Shaping a nanobody against a bacterial histidine kinase

The starting design is a 113-residue nanobody that rests its CDR2, CDR3 and part of its framework against a largely helical surface. Its target is a HAMP domain-containing histidine kinase from a Chitinophagaceae bacterium, possibly just one domain of that protein.

Target sequence: MKNMIAEQQTTSRLFQLVEQLVRSSQPSLTKSHSCVVNDIPEDLLVHTDQEMLSTVISGMLGIAITNAKDSCIRISATMNSNMVNLDLRDYNRFNSYSSASGLRHMQTLVSRIGGTLALVSRRQGEKTIALSFPCRQDAA

Starting design: QVQLVESGGGLVQPGRSLRLSCAASGYTSGNSPMAWYRQAPGKQRELVASIFSYRITIYADSVKGRFTISRDNGKNTVYLQMNSLKPEDTAVYYCNVAFDDYWGQGTQVTVSS

Co-folded model of the target and the binder:
């Protein structure tokens, strides 16, 4: 079988993409008594396969929310050269997060967009789900 | 309370097909992928296939091209179409909701002459 499935790459506002995904996650957020704060710059544009990126970010949210209790989850992103770094952070509640099968599933999917996904500690007590992936800077 | 019910297993001859079904109830509509795992006697449980909500799929190398995972539109039912079955596919097959770590009781598939 030829690997001829073309990735559809479009330019999109990452903030808006994440807003839609957070809205879709509201029932789960309510169940875990948690919230999401979207700190992504509103003018950050990404050129990538939007369906794949949406699926990856949805998975990151699913992992974070499933492990959250009374938490406020913050999402931020930066772009350096052609690399986007997107972090989901929980300062006080993410400590109960463990290496779930969900993270391993997501590692396989993330590799298809050329990215990496990791659980990291950036500050004492803070846990971060960190995504890094390449994309073009095609902003007009 | 999440419940997962697998069905469709059985005894078949090599080269034949089976279709497994898994109905999930009691979980929030979602961003969690649904997956099929299998466990052969004396072996560890392994991922067979996963499906995300936008038909993005993952397959183990050993089943790629023979097995197809699919999902009902707007429903919490996932299927595994298993074609060209081999004796090596003999295992208990489990349905899984990955992010919540819920598992069904499994359905036996036996491929034997």
């Amino acid at each position: 079988m030829k690997n001829m499935i073309a990735e559809q790459q479009t330019t999109s506002r990452l903030f808006q993409l994440v807003e839609q995904l957070v809205r879709s996650s509201q029932p789960s957020l309510t169940k875990s008594h948690s919230c999401v704060v979207n700190d992504i710059p509103e003018d950050l544009l990404v050129h990538t396969d939007q369906e794949m990126l949406s699926t990856v970010i949805s998975g990151m949210l699913g992992i974070a929310i499933t492990n959250a209790k009374d938490s406020c989850i913050r999402i931020s992103a930066t772009m350096n050269s052609n690399m986007v770094n997107l972090d989901l952070r929980d300062y006080n509640r993410f400590n109960s997060y463990s290496s779930a099968s969900g993270l391993r599933h997501m590692q396989t999917l993330v590799s298809r967009i050329g990215g990496t996904l990791a659980l990291v500690s950036r500050r004492q007590g803070e846990k971060t789900i960190a995504l890094s992936f390449p994309c073009r800077q095609d902003a007009a | 309370q999440v419940q997962l019910v697998e069905s469709g297993g059985g005894l078949v001859q090599p080269g034949r097909s089976l279709r497994l079904s898994c109905a999930a109830s009691g979980y929030t509509s979602g961003n969690s992928p649904m997956a099929w795992y299998r466990q052969a006697p004396g072996k560890q449980r392994e991922l067979v296939a996963s499906i995300f909500s936008y038909r993005i799929t993952i397959y183990a190398d050993s089943v790629k091209g023979r097995f197809t995972i699919s999902r009902d539109n707007g429903k919490n039912t996932v299927y595994l179409q298993m074609n060209s079955l081999k004796p090596e596919d003999t295992a208990v097959y489990y349905c899984n909701v990955a992010f919540d770590d819920y598992w069904g009781q499994g359905t036996q598939v036996t491929v034997s002459s």

Numbering runs sequentially along each chain, without antibody conventions. Every structure here, and every gain, loss or lack of change, is computed rather than measured.

The binder's Tyr37, Leu47 and Ser50 gather around target His105, with Tyr37 and Ser50 forming hydrogen bonds. In CDR2, Phe52, Tyr54, Ile56 and Ile58 cover target Glu51, Met52, Thr55, Met106, Thr108 and Leu109, while the Thr57 backbone bonds to target Arg112. In CDR3, Phe99 lies across target Gly59, Gly62, Ile63, Gly102 and Met106, and Asp100 hydrogen-bonds to target Thr66.

Each step mutates the current lead, initially this design, and is judged against it.

Problem 1. What happens when p.Ser29Phe puts an aromatic ring into CDR1?

Solution. The modelled interface deteriorates, and the starting design stays. Ser29 has no steady target contact, and the mutant cannot be placed reliably, so the contacts offer no explanation.

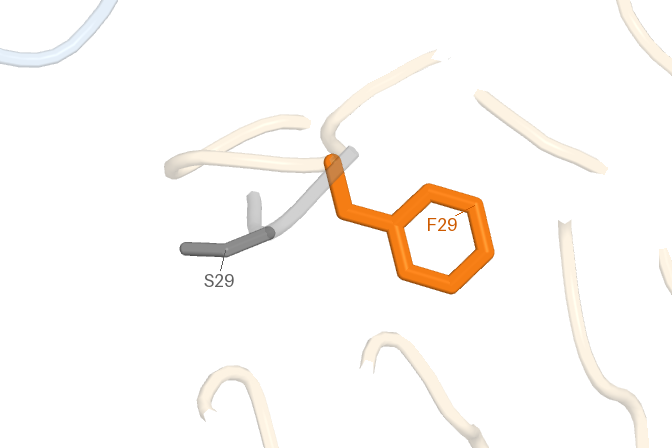
Close-up of p.Ser29Phe with the old side chain gray and the new one orange; target residues, blue in these views, are too distant to be drawn. Dashes in these pictures mark polar contacts in a single prediction; the text follows the consensus of the predictions, so the two can differ.

Problem 2. How does the binder respond to p.Phe52Tyr in CDR2 together with p.Phe99Ala in CDR3?

Solution. The pair is predicted to be damaging and is dropped. Both phenylalanines cover largely nonpolar patches that share target Met106, and the mutant has no dependable pose. Adding a hydroxyl to one ring or removing the other could be responsible.

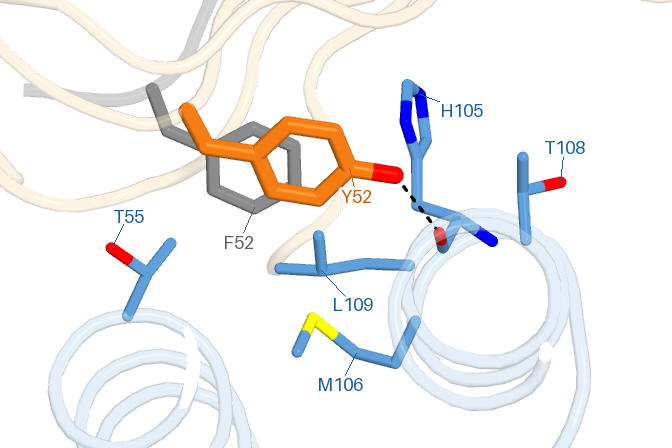
p.Phe52Tyr with target Thr55, His105, Met106, Thr108 and Leu109.

Problem 3. Does one extra methyl group in CDR2, p.Ser53Thr, matter?

Solution. It brings a predicted gain and enters the current lead. Ser53 makes no lasting contact, whereas threonine grazes target Glu51 and Thr55. So light a touch explains little, though the branched side chain may also steady the loop.

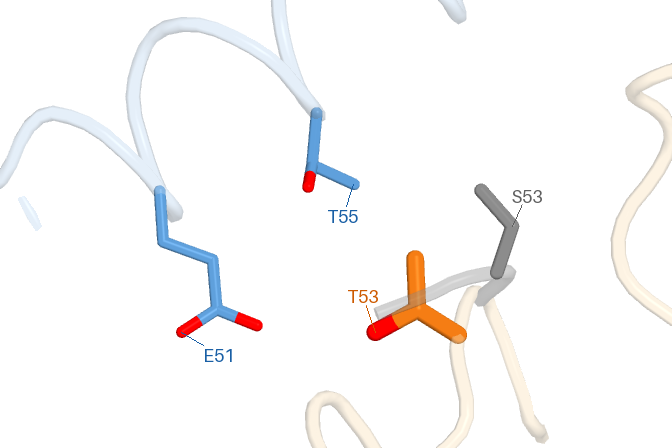
p.Ser53Thr with target Glu51 and Thr55.

Problem 4. What about adding a hydroxyl in CDR1 with p.Ala35Ser?

Solution. The mutant is expected to be a weaker binder, so alanine stays. Ala35 just reaches target His105, and with serine the binder's placement becomes uncertain. A polar group may be awkward in this sheltered spot.

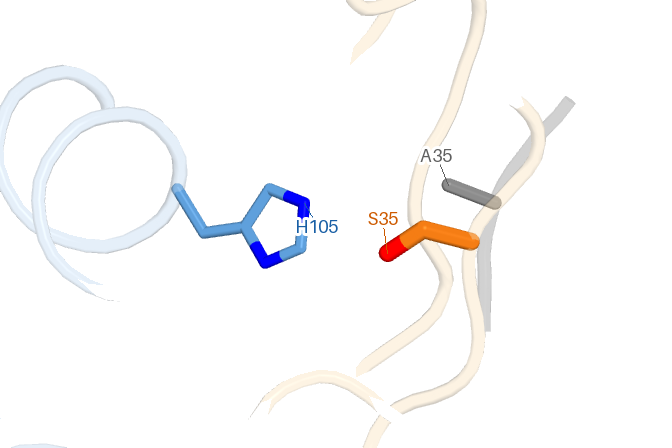
p.Ala35Ser with target His105.

Problem 5. What follows when p.Asn31Leu trades a CDR1 amide for a hydrocarbon?

Solution. The modelled interface improves, and Leu31 is carried forward. Asn31 has no consistent partner, but leucine settles against target Gly62. Glycine leaves the helix surface exposed, and covering it plausibly outweighs the accompanying loss of a backbone hydrogen bond from binder Phe99 to target Ser99.

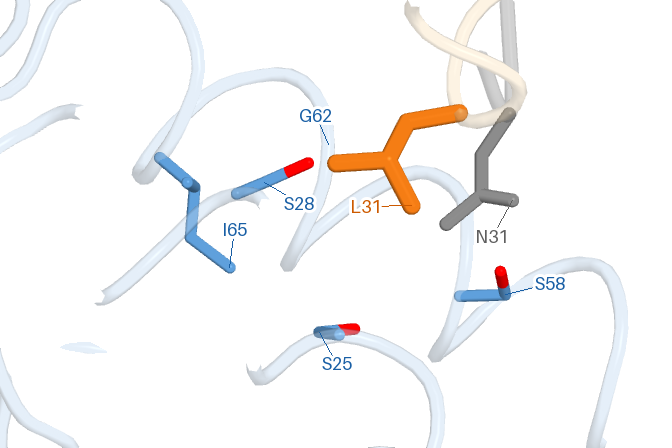
p.Asn31Leu with target Ser25, Ser28, Ser58, Gly62 and Ile65.

Problem 6. How does p.Ser29Phe fare alongside p.Ala98Pro in CDR3?

Solution. The result is a predicted loss, and neither is kept. Ser29 brushes target Ser28, while Phe29 finds no regular partner. Proline preserves alanine's contact with target His105, but the pose shifts. Neither new side chain adds a contact here.

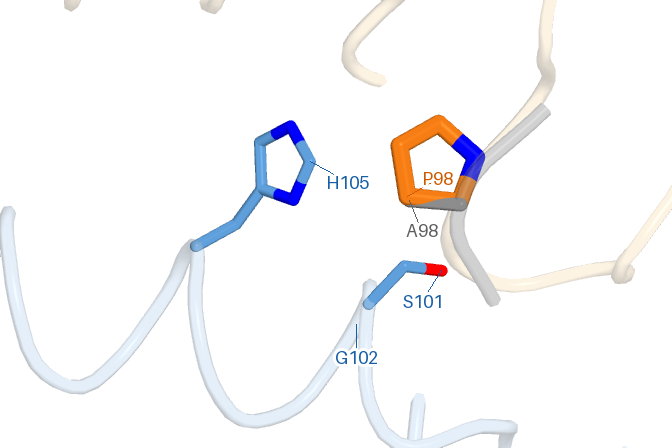
p.Ala98Pro with target Ser101, Gly102 and His105.

Problem 7. What does a negative charge in CDR2, p.Ile58Glu, do?

Solution. It is predicted to be damaging, and the current lead stands. Glutamate keeps isoleucine's contact with target Thr108 and adds a salt bridge to target Arg112, but binder Tyr37 stops packing against target His105. The charge pair apparently fails to repay that loss and the cost of pulling a carboxylate from water.

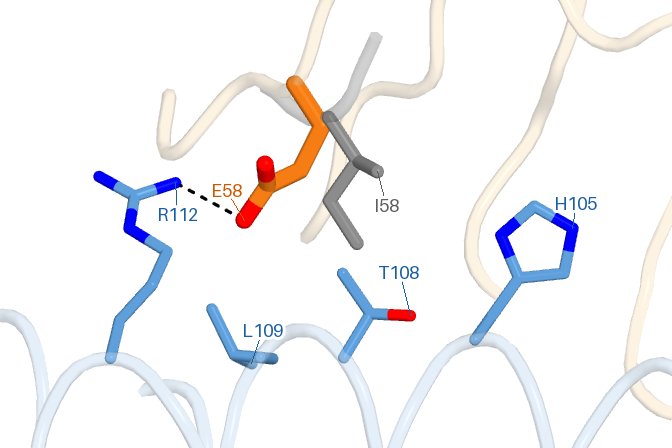
p.Ile58Glu with target His105, Thr108, Leu109 and Arg112.

Problem 8. Can one polar CDR2 residue replace another, as in p.Thr57Asn?

Solution. The modelled interface deteriorates sharply, so threonine remains. The backbone hydrogen bond to target Arg112 disappears, and binder Phe99 leaves target Ile63. New contacts from binder Leu31 to target Leu61 and binder Pro33 to target Gly62 do not compensate. Threonine probably holds its backbone in a shape suited to the bond.

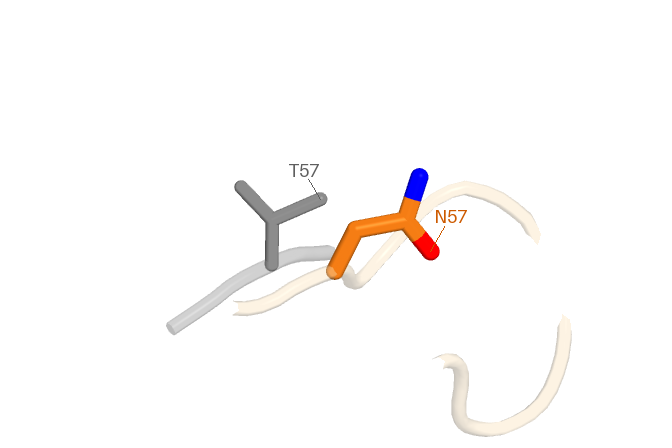
p.Thr57Asn, with no target residue near enough to be drawn.

Problem 9. How is p.Ala98Glu received in CDR3?

Solution. A weaker binder is expected, and the mutation is set aside. Alanine's packing against target His105 becomes a hydrogen bond, and the pose moves. Binder Thr53 gains a hydrogen bond and packing with target Glu51, and binder Arg55 a salt bridge with target Asp49. Extra polar contacts may be poor compensation for a disturbed fit.

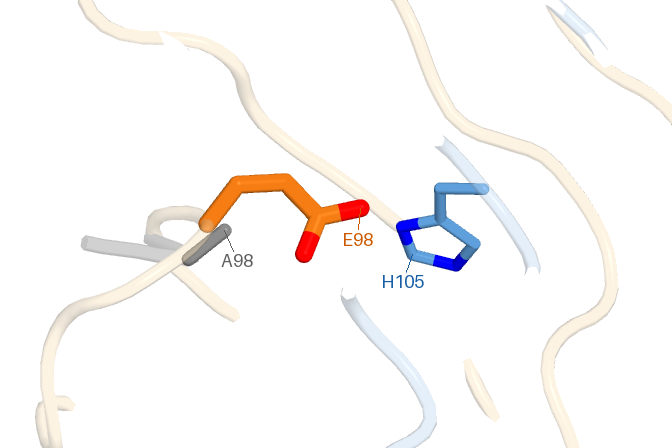
p.Ala98Glu with target His105, the old binder laid onto the new pose.

Problem 10. What is the effect of a neutral amide in CDR2, p.Ile58Asn?

Solution. This is a predicted loss, leaving Ile58 in place. Isoleucine sits firmly against target Thr108, whereas asparagine only skims it and target Arg112. Nonpolar cover seems to be given up for little return.

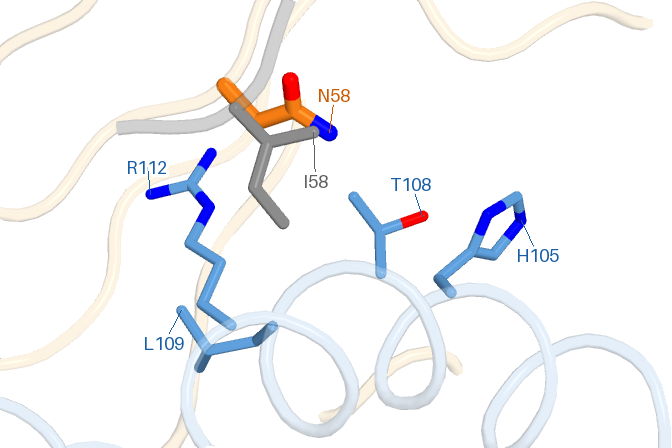
p.Ile58Asn with target His105, Thr108, Leu109 and Arg112.

Problem 11. What comes of combining p.Ala98Pro and p.Phe99Thr in CDR3?

Solution. The modelled interface deteriorates, and both are discarded. Proline retains target His105. Threonine keeps target Gly59, Gly62 and Ile63 and gains a backbone bond to target Thr66, but lacks phenylalanine's reach to target Gly102 and Met106. The pose shifts, and binder Thr53 bonds to target Glu51. The missing ring is a plausible cause, though it is not isolated.

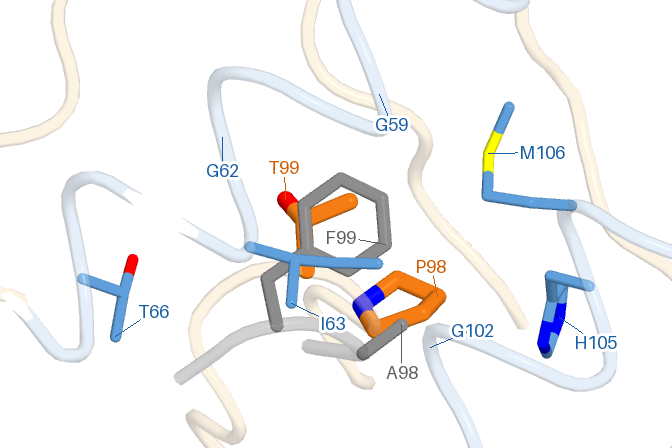
p.Phe99Thr and p.Ala98Pro with target Gly59, Gly62, Ile63, Thr66, Gly102, His105 and Met106.

Problem 12. How does CDR2 take an imidazole ring, p.Thr57His?

Solution. A large predicted loss rules it out. Threonine supports a backbone bond to target Arg112, while the histidine mutant yields no trustworthy pose. Like asparagine, histidine lacks threonine's branch next to the backbone, which fits the idea that local shape matters.

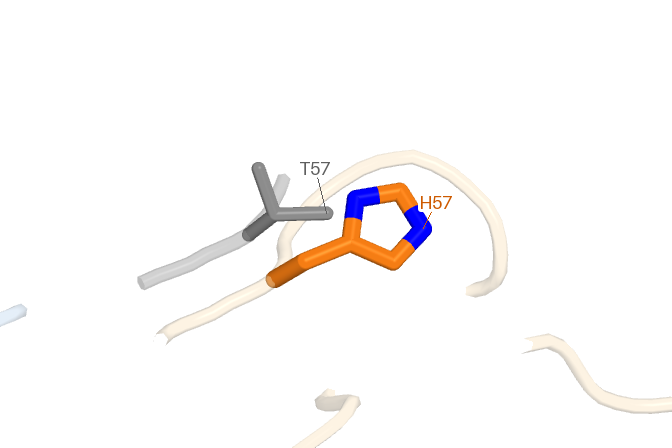
p.Thr57His, with no target residue near enough to be drawn.

Problem 13. What does a larger, aromatic side chain do in CDR2, with p.Ile58Tyr?

Solution. It is predicted to be damaging and is not adopted. Tyrosine meets target Thr108 just as isoleucine does, so the contacts do not account for the result. Taken with glutamate and asparagine, it suggests a preference for a compact hydrocarbon.

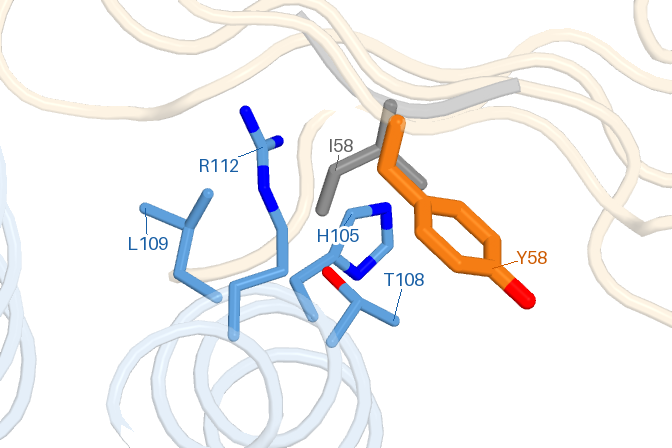
p.Ile58Tyr with target His105, Thr108, Leu109 and Arg112.

Problem 14. How do p.Gly30Pro in CDR1 and p.Asn96His in CDR3 perform together?

Solution. They are predicted to be advantageous, and both join the current lead. Proline lightly meets target Ser28, where glycine has no steady contact. Histidine turns asparagine's glancing contacts with target Ser101 and His105 into a hydrogen bond to Ser101. Binder Tyr27 also reaches target Lys31, and binder Ser29 packs and bonds with target Thr66. A stiffer CDR1 and the histidine bond may both contribute.

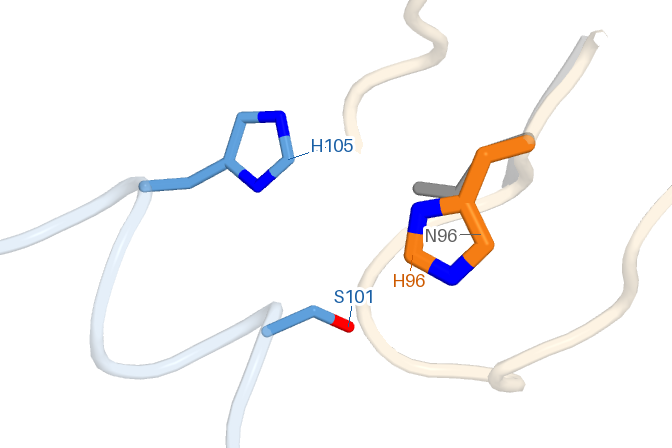
p.Asn96His with target Ser101 and His105.

Problem 15. What results from p.Leu31Met in CDR1 with p.Ser50Thr in CDR2?

Solution. The double mutant is expected to be a weaker binder, and the current lead is unchanged. Leucine rests against target Ser25 and Gly62, while methionine merely grazes target Ser58. Threonine keeps serine's hydrogen bond to target His105 and adds packing. Lost leucine contacts look the likelier cause, but neither mutation is tested alone.

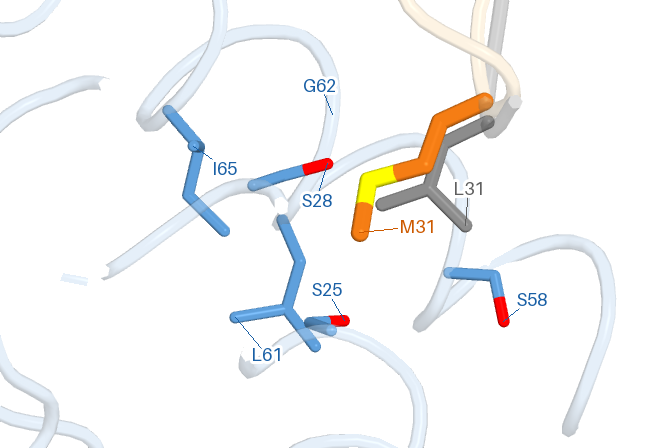
p.Leu31Met with target Ser25, Ser28, Ser58, Leu61, Gly62 and Ile65.

Problem 16. What do p.Ser29Phe and p.Ala98Pro do in a binder that now carries Pro30 and His96?

Solution. The modelled interface improves, and both are retained. Position 29 exchanges serine's hold on target Thr66 for ring packing against target Gly62 and Ile65. Position 98 keeps target His105 and swaps a backbone bond to target Ser99 for backbone bonds to target Ser101 and Gly102.

Binder Thr28, Ser50 and Asp101 gain packing with target Thr66, His105 and Ser101, respectively. Binder Tyr27, Leu31 and Phe99 lose it with target Lys31, Gly62 and Thr66. The same pair is a predicted loss in step 6, so Pro30, His96 or both probably prepare the loops to accept it.

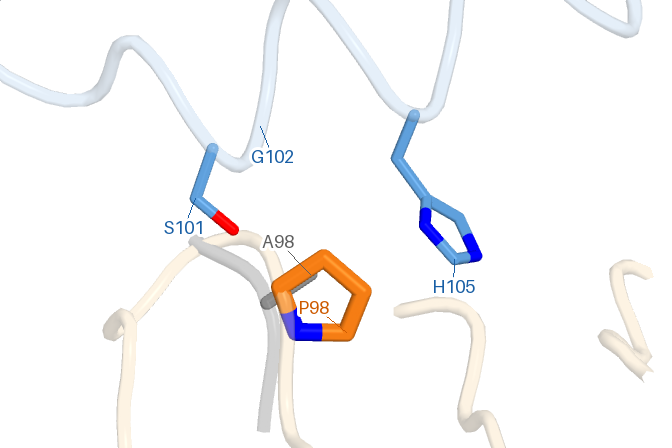
p.Ala98Pro with target Ser101, Gly102 and His105.

Problem 17. What happens when p.Thr28Ile replaces a CDR1 hydroxyl with hydrocarbon?

Solution. The predicted loss is large, and Thr28 stays. Threonine lies against target Thr66, whereas isoleucine has no stable contact. Binder Tyr27 and Phe29 engage target Ser28, but binder Arg55 loses its packing with target Glu51, and binder Pro98 its bonds to target Ser101 and Gly102. The bulkier residue seems to disturb the seating well beyond CDR1.

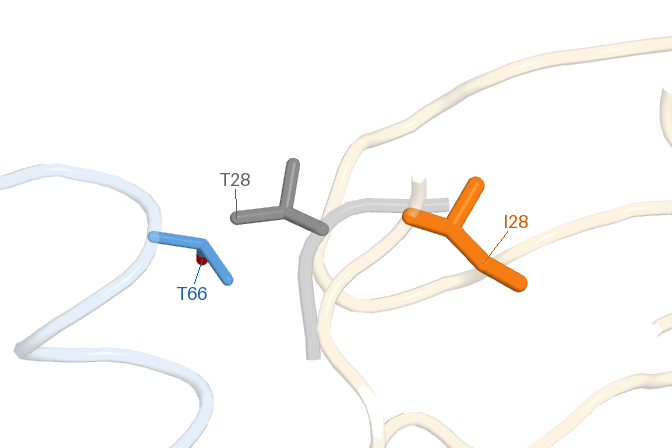
p.Thr28Ile with target Thr66.

The best design overall comes from step 16 and carries p.Ser29Phe, p.Gly30Pro, p.Asn31Leu, p.Ser53Thr, p.Asn96His and p.Ala98Pro. It is expected to be a much stronger binder than the starting design, and its interface is modelled with confidence.

Final design: QVQLVESGGGLVQPGRSLRLSCAASGYTFPLSPMAWYRQAPGKQRELVASIFTYRITIYADSVKGRFTISRDNGKNTVYLQMNSLKPEDTAVYYCHVPFDDYWGQGTQVTVSS

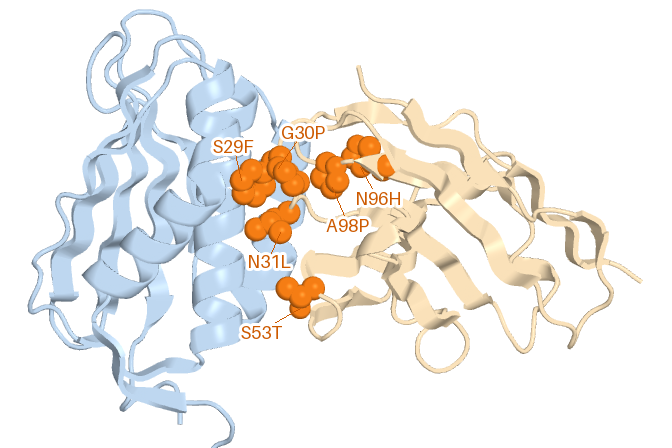
The final complex, target pale blue and binder pale orange, with side chains that differ from the start as orange spheres.

What does this target want? The predictions favor nonpolar cover for its helices. Binder Phe99 spreads a flat ring over the glycine-rich patch, Phe52 and Ile56 cover target Thr55 and Leu109, and compact Ile58 meets target Thr108 and Leu109. In CDR1, they favor small Thr28 beside target Thr66, Phe29 over target Gly62 and Ile65, and leucine at 31.

Around that core, they favor well-placed polar contacts: binder Tyr37 and Ser50 to target His105, binder His96 to target Ser101, and the Pro98 backbone to target Ser101 and Gly102. In CDR2, Arg55 forms a salt bridge with target Glu51, Thr57 offers its backbone to target Arg112, and threonine is preferred to serine at 53. Phe29 and Pro98 are favored only as a pair, with Pro30 and His96 already present.

The predictions argue against replacing binder Thr57 or Thr28, making position 35 polar, putting glutamate at 98, or putting a charged, polar or aromatic residue at 58. Both pairs that shrink Phe99 also fare worse. A new hydrogen bond or salt bridge appears worthwhile only when the surrounding fit survives.